A binder for this site on a bacterial ArsR family transcriptional regulator has to cover a chemically mixed surface, where basic and small polar side chains lie among modest hydrophobic patches on helices, strands and loops. The binding changes described here, like the structures, were predicted by a computational model and were not observed.

Target sequence: MYYLSVMKREEQNMAEERRFEILKALAHPTRVEILEILRRGEECVCRIVPAVAGSQPNTSKHLAILKNAGILSTRQEGTMTFYWVVDTRVYEILDLADQMVKRMERERAA

Starting binder: MEELEHDPDVQRLFKRMNEAWDDLAPEMGDSDDEEEMAEVYSRAARRVIDRVPPEVVERYLEFLREQLERDPEMNYEVQIRVLERLLEERA

In silico complex, binder last:
């Protein structure tokens, strides 16, 4: 009984840490921009990096952060690197945040 | 003359460099400091090029220079600078 309770608590703590890691990975404008580029599917890094607005000097770091959070997966084909979003539910999170911002902007303009 | 992007040694080095970078780059978090980025990339490169012949690293450098010229926004300048320095240290 006690041993199983401890194991369930540790499992729940690890799930909470993963949720925090996902949210932290989304909390950067460059990483949101990367996700918007990938909304329609897989893209080569050669197309992602030039498309990032603001010319972040280390887009590849942001790709690594998103990959390590489990949001992106990658494959390589020779010297071409491709990324895609593993679970498109990440976009539901971003879209809800956008709706919150739009509500705030409407209230301020009123 | 072989295209560098199809050179098997360049392709293998590219893969290993990307894997090392993916392991280490998250340590920076949201920092955009270029000097910190160069230091992390240097650590990644040292893990990989230690047992790679210098002539293969030179071909990889030329590949990066060609990619930077083709697509200037690809941000290879830091990688090129670091690898040039590491090769000079081994010379």
């Amino acid at each position: 009984m006690y041993y199983l309770s401890v194991m369930k608590r540790e499992e729940q703590n690890m799930a909470e840490e993963r949720r925090f890691e996902i949210l932290k990975a989304l909390a950067h404008p460059t990483r949101v921009e990367i996700l918007e580029i990938l909304r329609r599917g897989e893209e080569c890094v050669c197309r992602i990096v030039p498309a990032v607005a603001g010319s972040q000097p280390n887009t590849s770091k942001h790709l690594a952060i998103l990959k390590n959070a489990g949001i992106l997966s990658t494959r390589q084909e020779g010297t071409m690197t491709f990324y895609w979003v593993v679970d498109t539910r990440v976009y539901e999170i971003l879209d809800l945040a956008d709706q919150m911002v739009k509500r705030m902007e409407r209230e301020r303009a009123a | 003359m072989e295209e560098l992007e199809h050179d098997p040694d360049v392709q293998r080095l590219f893969k290993r460099m990307n894997e090392a970078w993916d392991d280490l780059a998250p340590e920076m978090g949201d920092s955009d400091d270029e000097e910190e980025m160069a230091e992390v990339y240097s650590r990644a490169a040292r893990r990989v090029i230690d047992r790679v012949p210098p002539e293969v690293v030179e071909r990889y450098l030329e590949f990066l220079r060609e990619q930077l010229e083709r697509d200037p926004e690809m941000n290879y300048e830091v990688q090129i600078r670091v690898l040039e320095r590491l090769l000079e240290e081994r010379a």

The starting design was the first baseline. Substitutions always refer to the binder.

Q11→R + F63→L changed a helix 1 residue touching target G78 and a helix 3 residue against target T79. This variant was predicted to bind more weakly than the baseline. Both contacts survived, although binder P26 left target A64. Leucine may have covered the threonine less well than a ring.

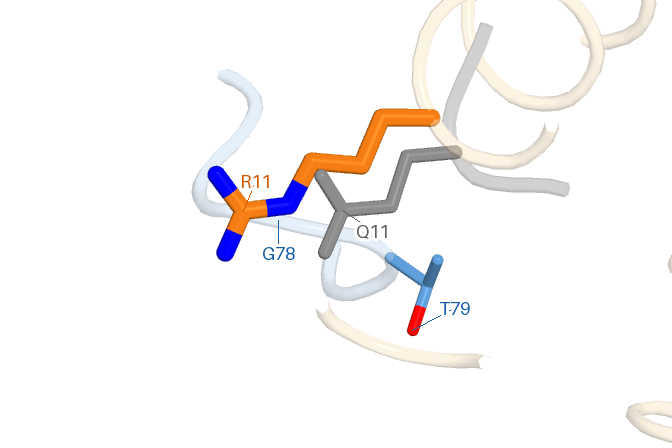
Q11→R beside target G78 and T79, with the old side chain gray, the new one orange and target residues blue. The close-ups each come from a single predicted structure, whose polar contacts are dashed; the description keeps to bonds found in a majority of the models.

F14→W + M37→R + N75→V altered a helix 1 ring on target T79, a helix 2 methionine on target P57 and N58, and a loop residue grazing target Q56 and P57. The model suggested much looser binding. No reliable pose emerged, so crowding by the added bulk was only a guess.

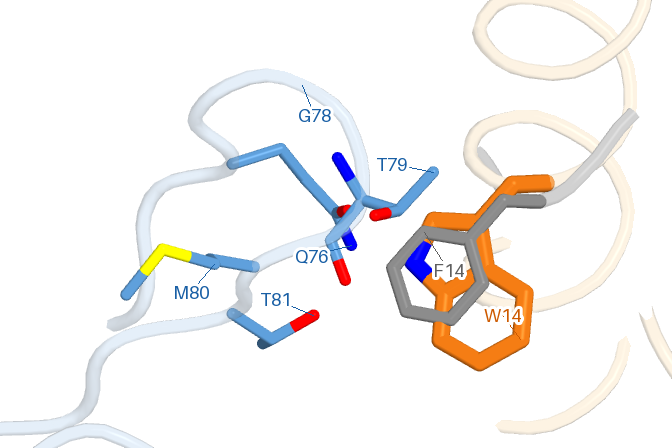
F14→W near target Q76 and G78 through T81.

D32→E + M74→S + N75→I involved three loop residues: D32 formed a salt bridge with target K61, M74 lay on target V45, C46, V49 and P50, and N75 was marginal. The predicted outcome was a loss. E32 traded the bridge for contact with target N58, while S74 held nothing steadily, probably being too short and polar for that hydrophobic patch.

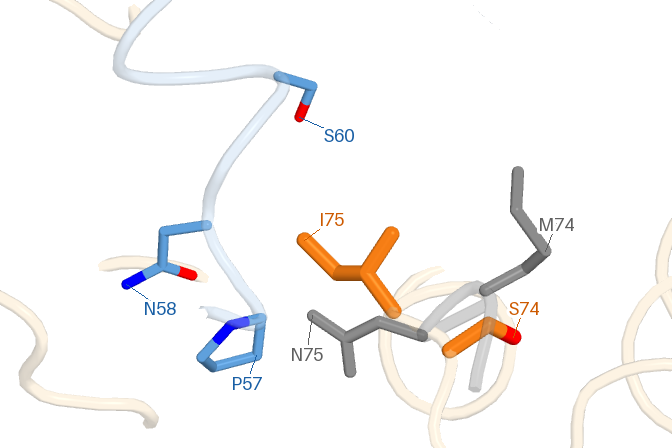
M74→S + N75→I near target P57, N58 and S60, with the old binder superposed on the new pose.

E5→Q + D32→W replaced a loop residue skimming target T79 and the acid paired with target K61. Computed binding was far weaker than the baseline's. The complex could not be placed confidently; an indole may have been a poor fit beside that lysine.

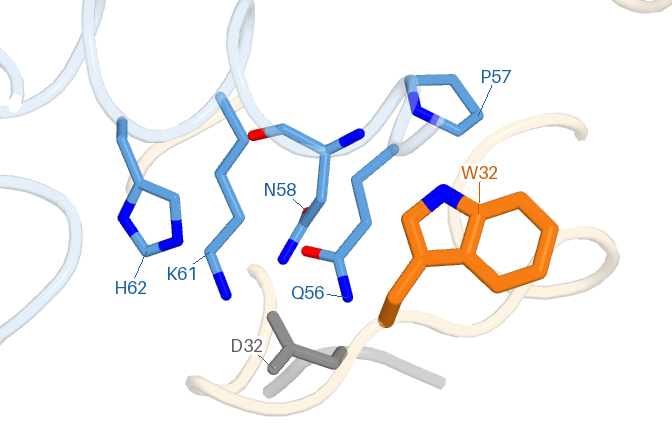
D32→W near target P57, N58 and K61.

K15→I + L68→G changed a helix 1 lysine against target Q76 and a helix 3 leucine with no stable target contact. Modeling indicated tighter binding, and this became the baseline. I15 kept the contact, G68 stayed off the interface, and binder D22 gained target A64 as binder M74 lost target V45. A compact hydrophobic group may have suited the strand better, though the substitutions were never separated.

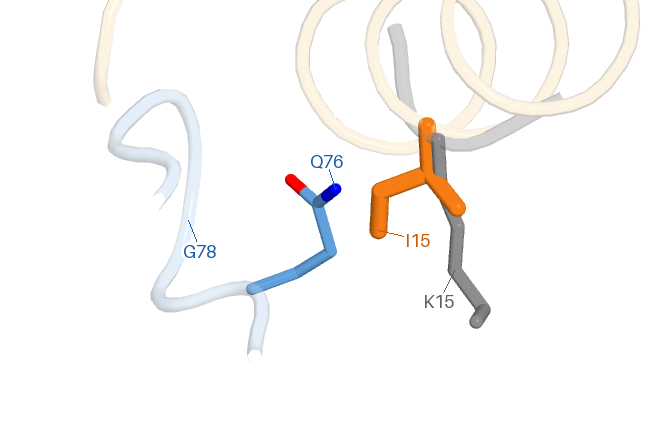
K15→I beside target Q76 and G78.

D32→E + F63→Y + E73→K changed the partner of target K61, the ring on target T79 and a loop residue on target P50. The expected result was an improvement, so all three were carried forward. Y63 added a hydrogen bond to T79, K73 donated one to the P50 backbone, and E32 again moved to target N58. The new donors plausibly helped by satisfying oxygens beside existing packing.

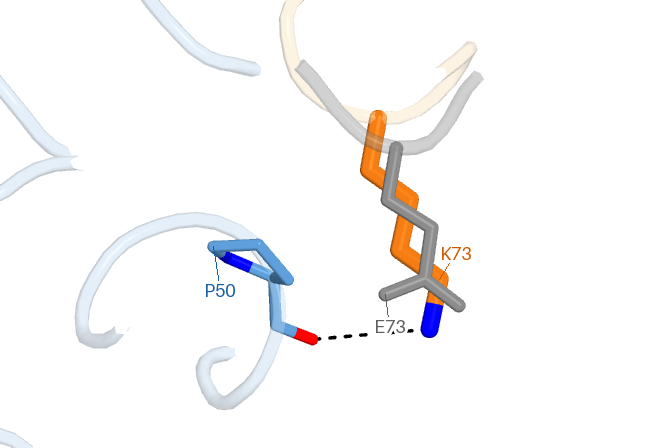
E73→K beside target P50.

W21→H + E32→H + Y63→L removed the helix 1 indole that hydrogen-bonded to target S60 and lay against target K61, along with side chains on target N58 and T79. Predicted binding fell far below the baseline's. There was no trustworthy pose, perhaps because two large aromatic contacts shrank together.

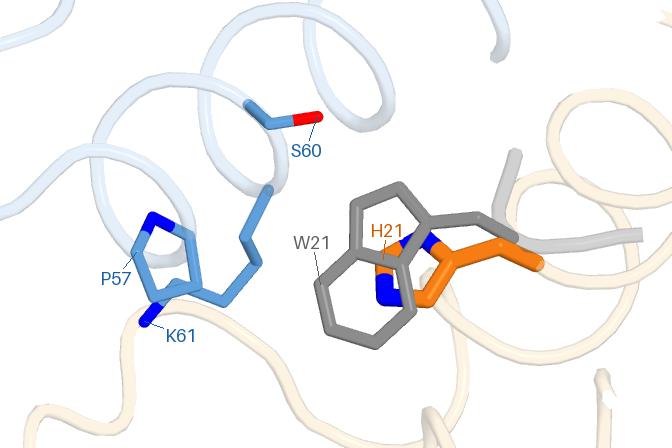
W21→H near target P57, S60 and K61, superposed on the earlier pose.

N75→E + Y76→K put charges into a loop where N75 brushed target Q56 and P57 and Y76 rested on Q56. The modeled complex pointed to much looser binding. Neither newcomer made steady contact, and binder E32 and M37 lost target N58 and P57, respectively. The ring had probably helped seat this region.

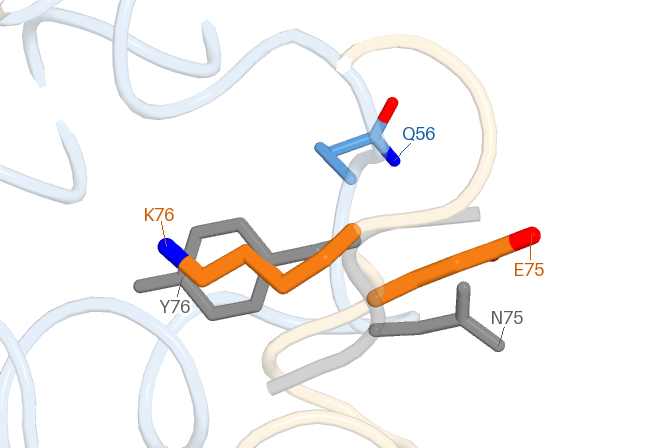
N75→E + Y76→K near target Q56.

M37→Y + Y63→F + K73→R changed the residues on target P57 and N58, T79, and P50, respectively. Engagement was predicted to decline. Y37 touched only P57, while F63 and R73 kept their packing without hydrogen bonds, a plausible source of the decline. Binder M74 also slipped off P50.

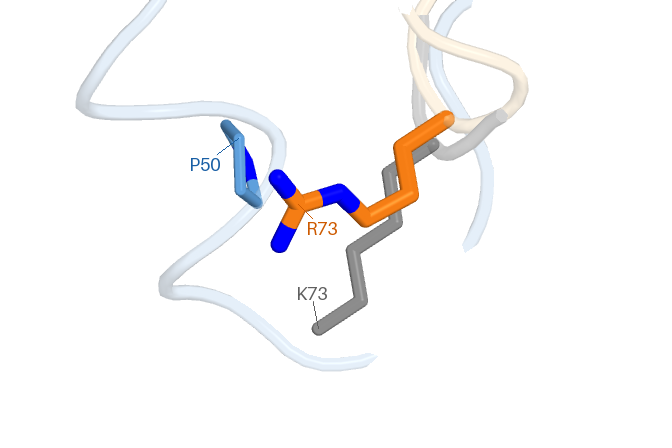
K73→R beside target P50.

D22→N + N75→H + Y76→F altered the loop by target Q56 and a helix 1 aspartate that touched target A64, salt-bridged target K67 and made a backbone hydrogen bond with target N68. Binding was computed to be weaker than the baseline's. H75 reached target S55 and F76 kept Q56, but N22 only grazed the surface and other helix 1 contacts shifted. Losing the charge likely released an anchor.

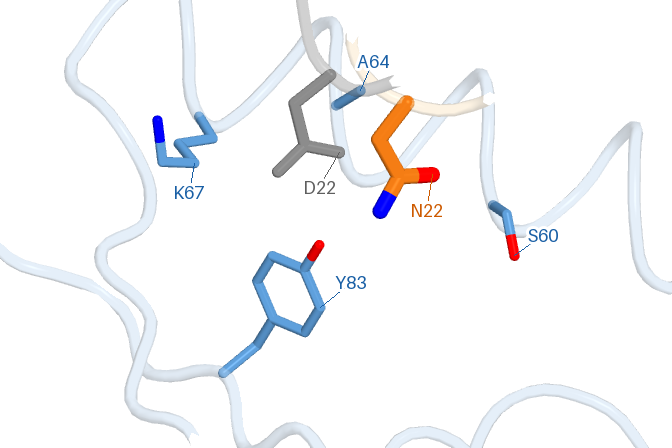
D22→N near target S60, A64, K67 and Y83.

E5→A + Q11→R + K73→E changed residues near target T79 and G78, plus the lysine bonded to the target P50 backbone. The model indicated a large loosening. Packing persisted, but E73 could not donate that hydrogen bond. An acid may have been unwelcome near the carbonyl, though the contacts hardly explained so large a drop.

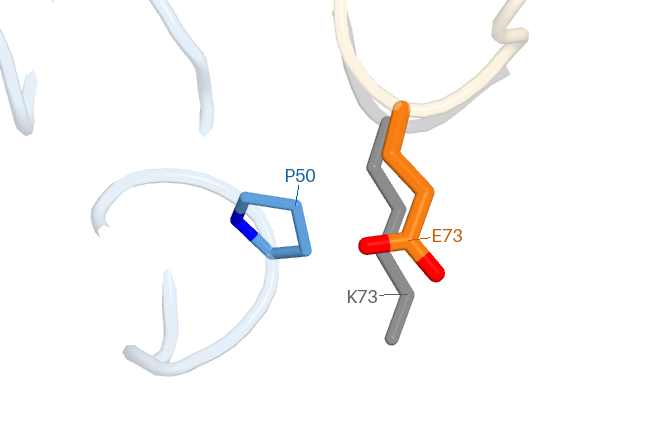
K73→E beside target P50.

E5→F + P26→K + K73→S altered the same peripheral acid and P50 partner, plus a helix 1 proline on target A64 and I65. The predicted outcome was a heavy loss. No dependable pose remained; a long charged chain may have suited that nonpolar patch poorly.

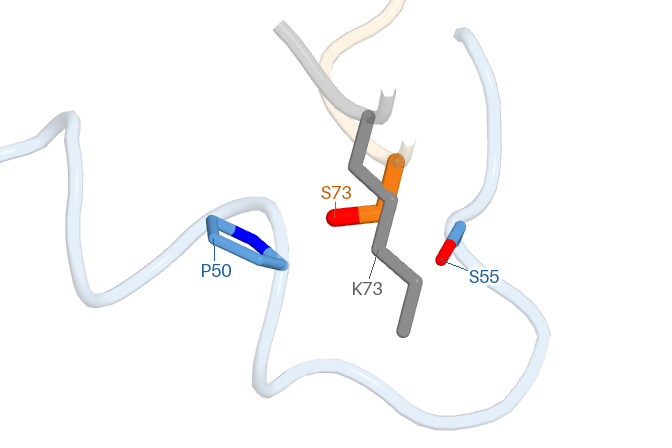
K73→S near target P50 and S55.

E32→A + Y76→E removed the loop side chains lying on target N58 and Q56. This variant's expected binding was far weaker than the baseline's. Its placement was uncertain, consistent with the loops needing those contacts.

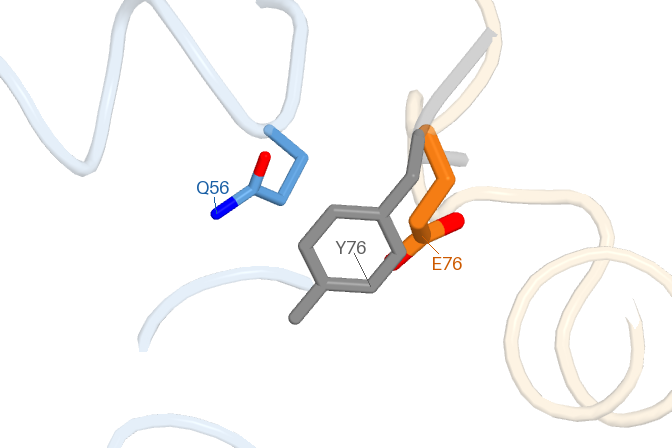
Y76→E near target Q56, superposed on the earlier pose.

I15→K + M37→F + N75→I restored the lysine facing target Q76 and changed the residues packing on and skimming target P57. Modeling suggested much looser binding. The pose was unreliable, but as with Y37, a ring may have been too bulky there.

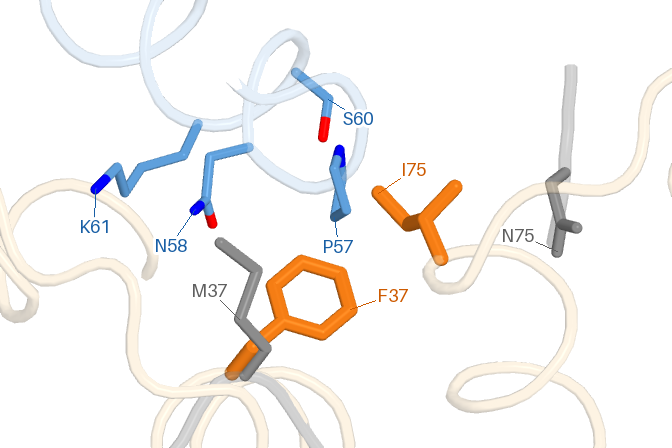
M37→F + N75→I near target P57, N58, S60 and K61.

F14→N + E32→R replaced the ring on target T79 and the acid on target N58. Predicted engagement dropped sharply. With no convincing pose, lost ring packing and repulsion from nearby target K61 were both candidates.

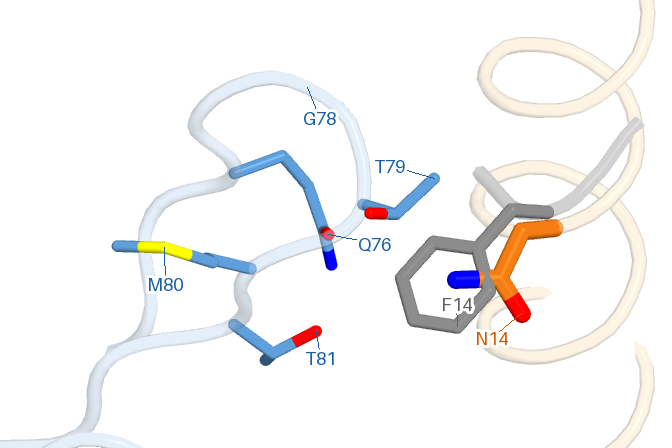
F14→N near target Q76 and G78 through T81, superposed on the earlier pose.

F14→H + M37→I changed that same ring and the methionine on target P57 and N58. Binding was predicted to be stronger, making this the baseline. H14 kept its packing on target T79 and hydrogen-bonded to its backbone, I37 touched only P57, and binder Q11 also reached T79. Imidazole plausibly combined a suitably sized ring with a polar group, though I37 may have contributed.

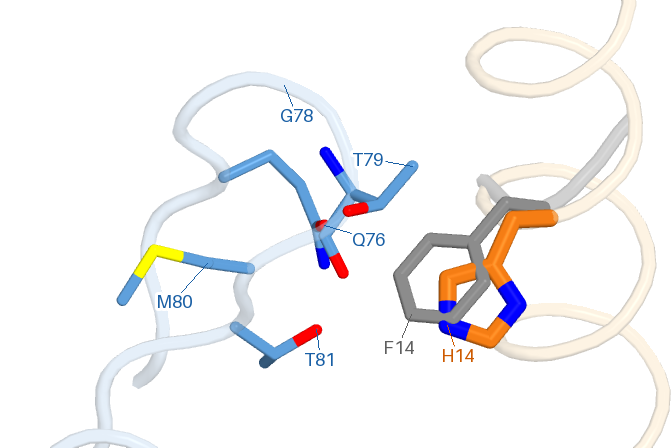
F14→H near target Q76 and G78 through T81.

K73→R + N75→R changed the lysine, now only packing on target P50, and the asparagine grazing target Q56 and P57. The modeled complex suggested looser binding. R73 regained the backbone hydrogen bond and R75 stayed marginal, so the contacts did not explain the decline.

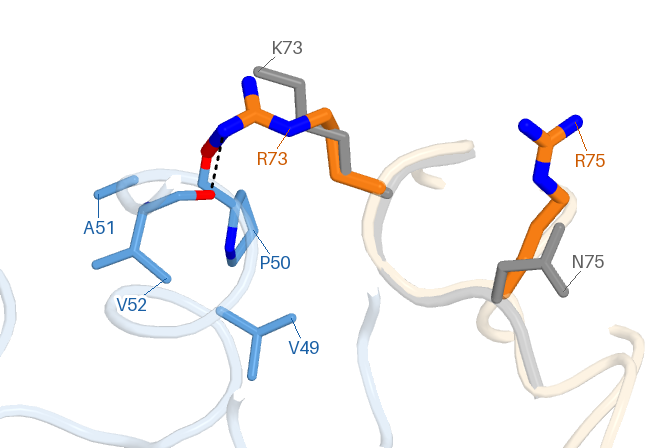
K73→R + N75→R near target V49 through V52.

E5→M + S31→E altered the residue skimming target T79 and a loop serine with a backbone hydrogen bond to target K61. The computed outcome was essentially no change, and the baseline stayed. That bond persisted, presumably being indifferent to the side chain, and new ones, including binder E32 to target S55, brought no evident benefit.

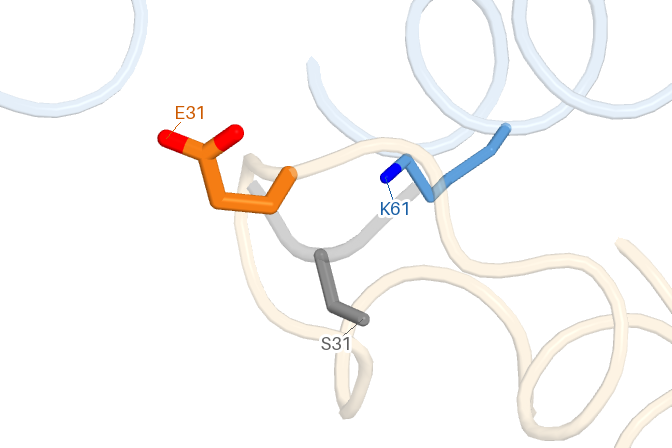
S31→E beside target K61.

I15→L + S31→D changed the isoleucine on target Q76 and the same serine. Predicted binding was on par with the baseline, which was retained. Both contacts held, suggesting that either aliphatic isomer suited the strand and that an extra acid near target K61 added little.

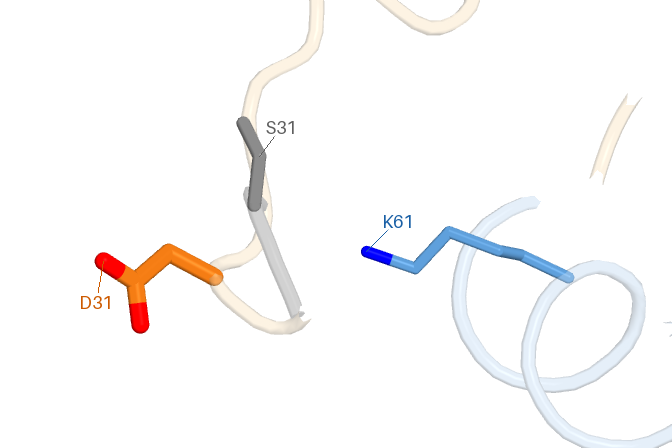
S31→D beside target K61.

The best design carried F14→H + K15→I + D32→E + M37→I + F63→Y + L68→G + E73→K. It had a confidently modeled interface and was predicted to bind far better than the start.

Final binder: MEELEHDPDVQRLHIRMNEAWDDLAPEMGDSEDEEEIAEVYSRAARRVIDRVPPEVVERYLEYLREQGERDPKMNYEVQIRVLERLLEERA

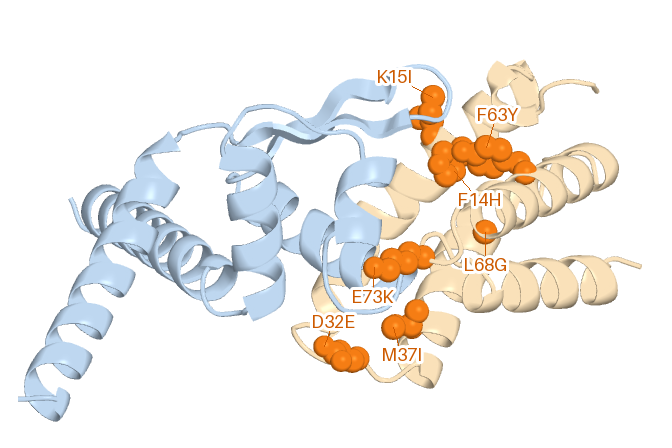
The whole final complex, with the target pale blue, the binder pale orange and side chains differing from the start as orange spheres.

The predictions favored rings that could both pack and hydrogen-bond: binder H14 and Y63 at target T79, and binder W21 at target S60 and K61. They favored acids at binder 22, for target K67, and at binder 30, for target R31, although the latter was never varied. Binder 32 fared best as an acid near target N58 and K61, while the binder backbone at 29 and 31 held that lysine. Nonpolar side chains suited binder 15 on target Q76, 26 on target A64 and I65, 37 on target P57, and 74 on target C46, V49 and P50. Binder K73 at target P50 and Y76 at target Q56 completed the preferred set.

The predictions argued against rings or arginine at binder 37, charges at 76, arginine at 11, shrinking 21 or 74, neutralizing 22, and replacing K73. Every variant that changed binder N75 also lost ground, despite its slight contact, whereas positions 5 and 31 tolerated some change. Because substitutions always came in groups, each of these preferences remained an inference.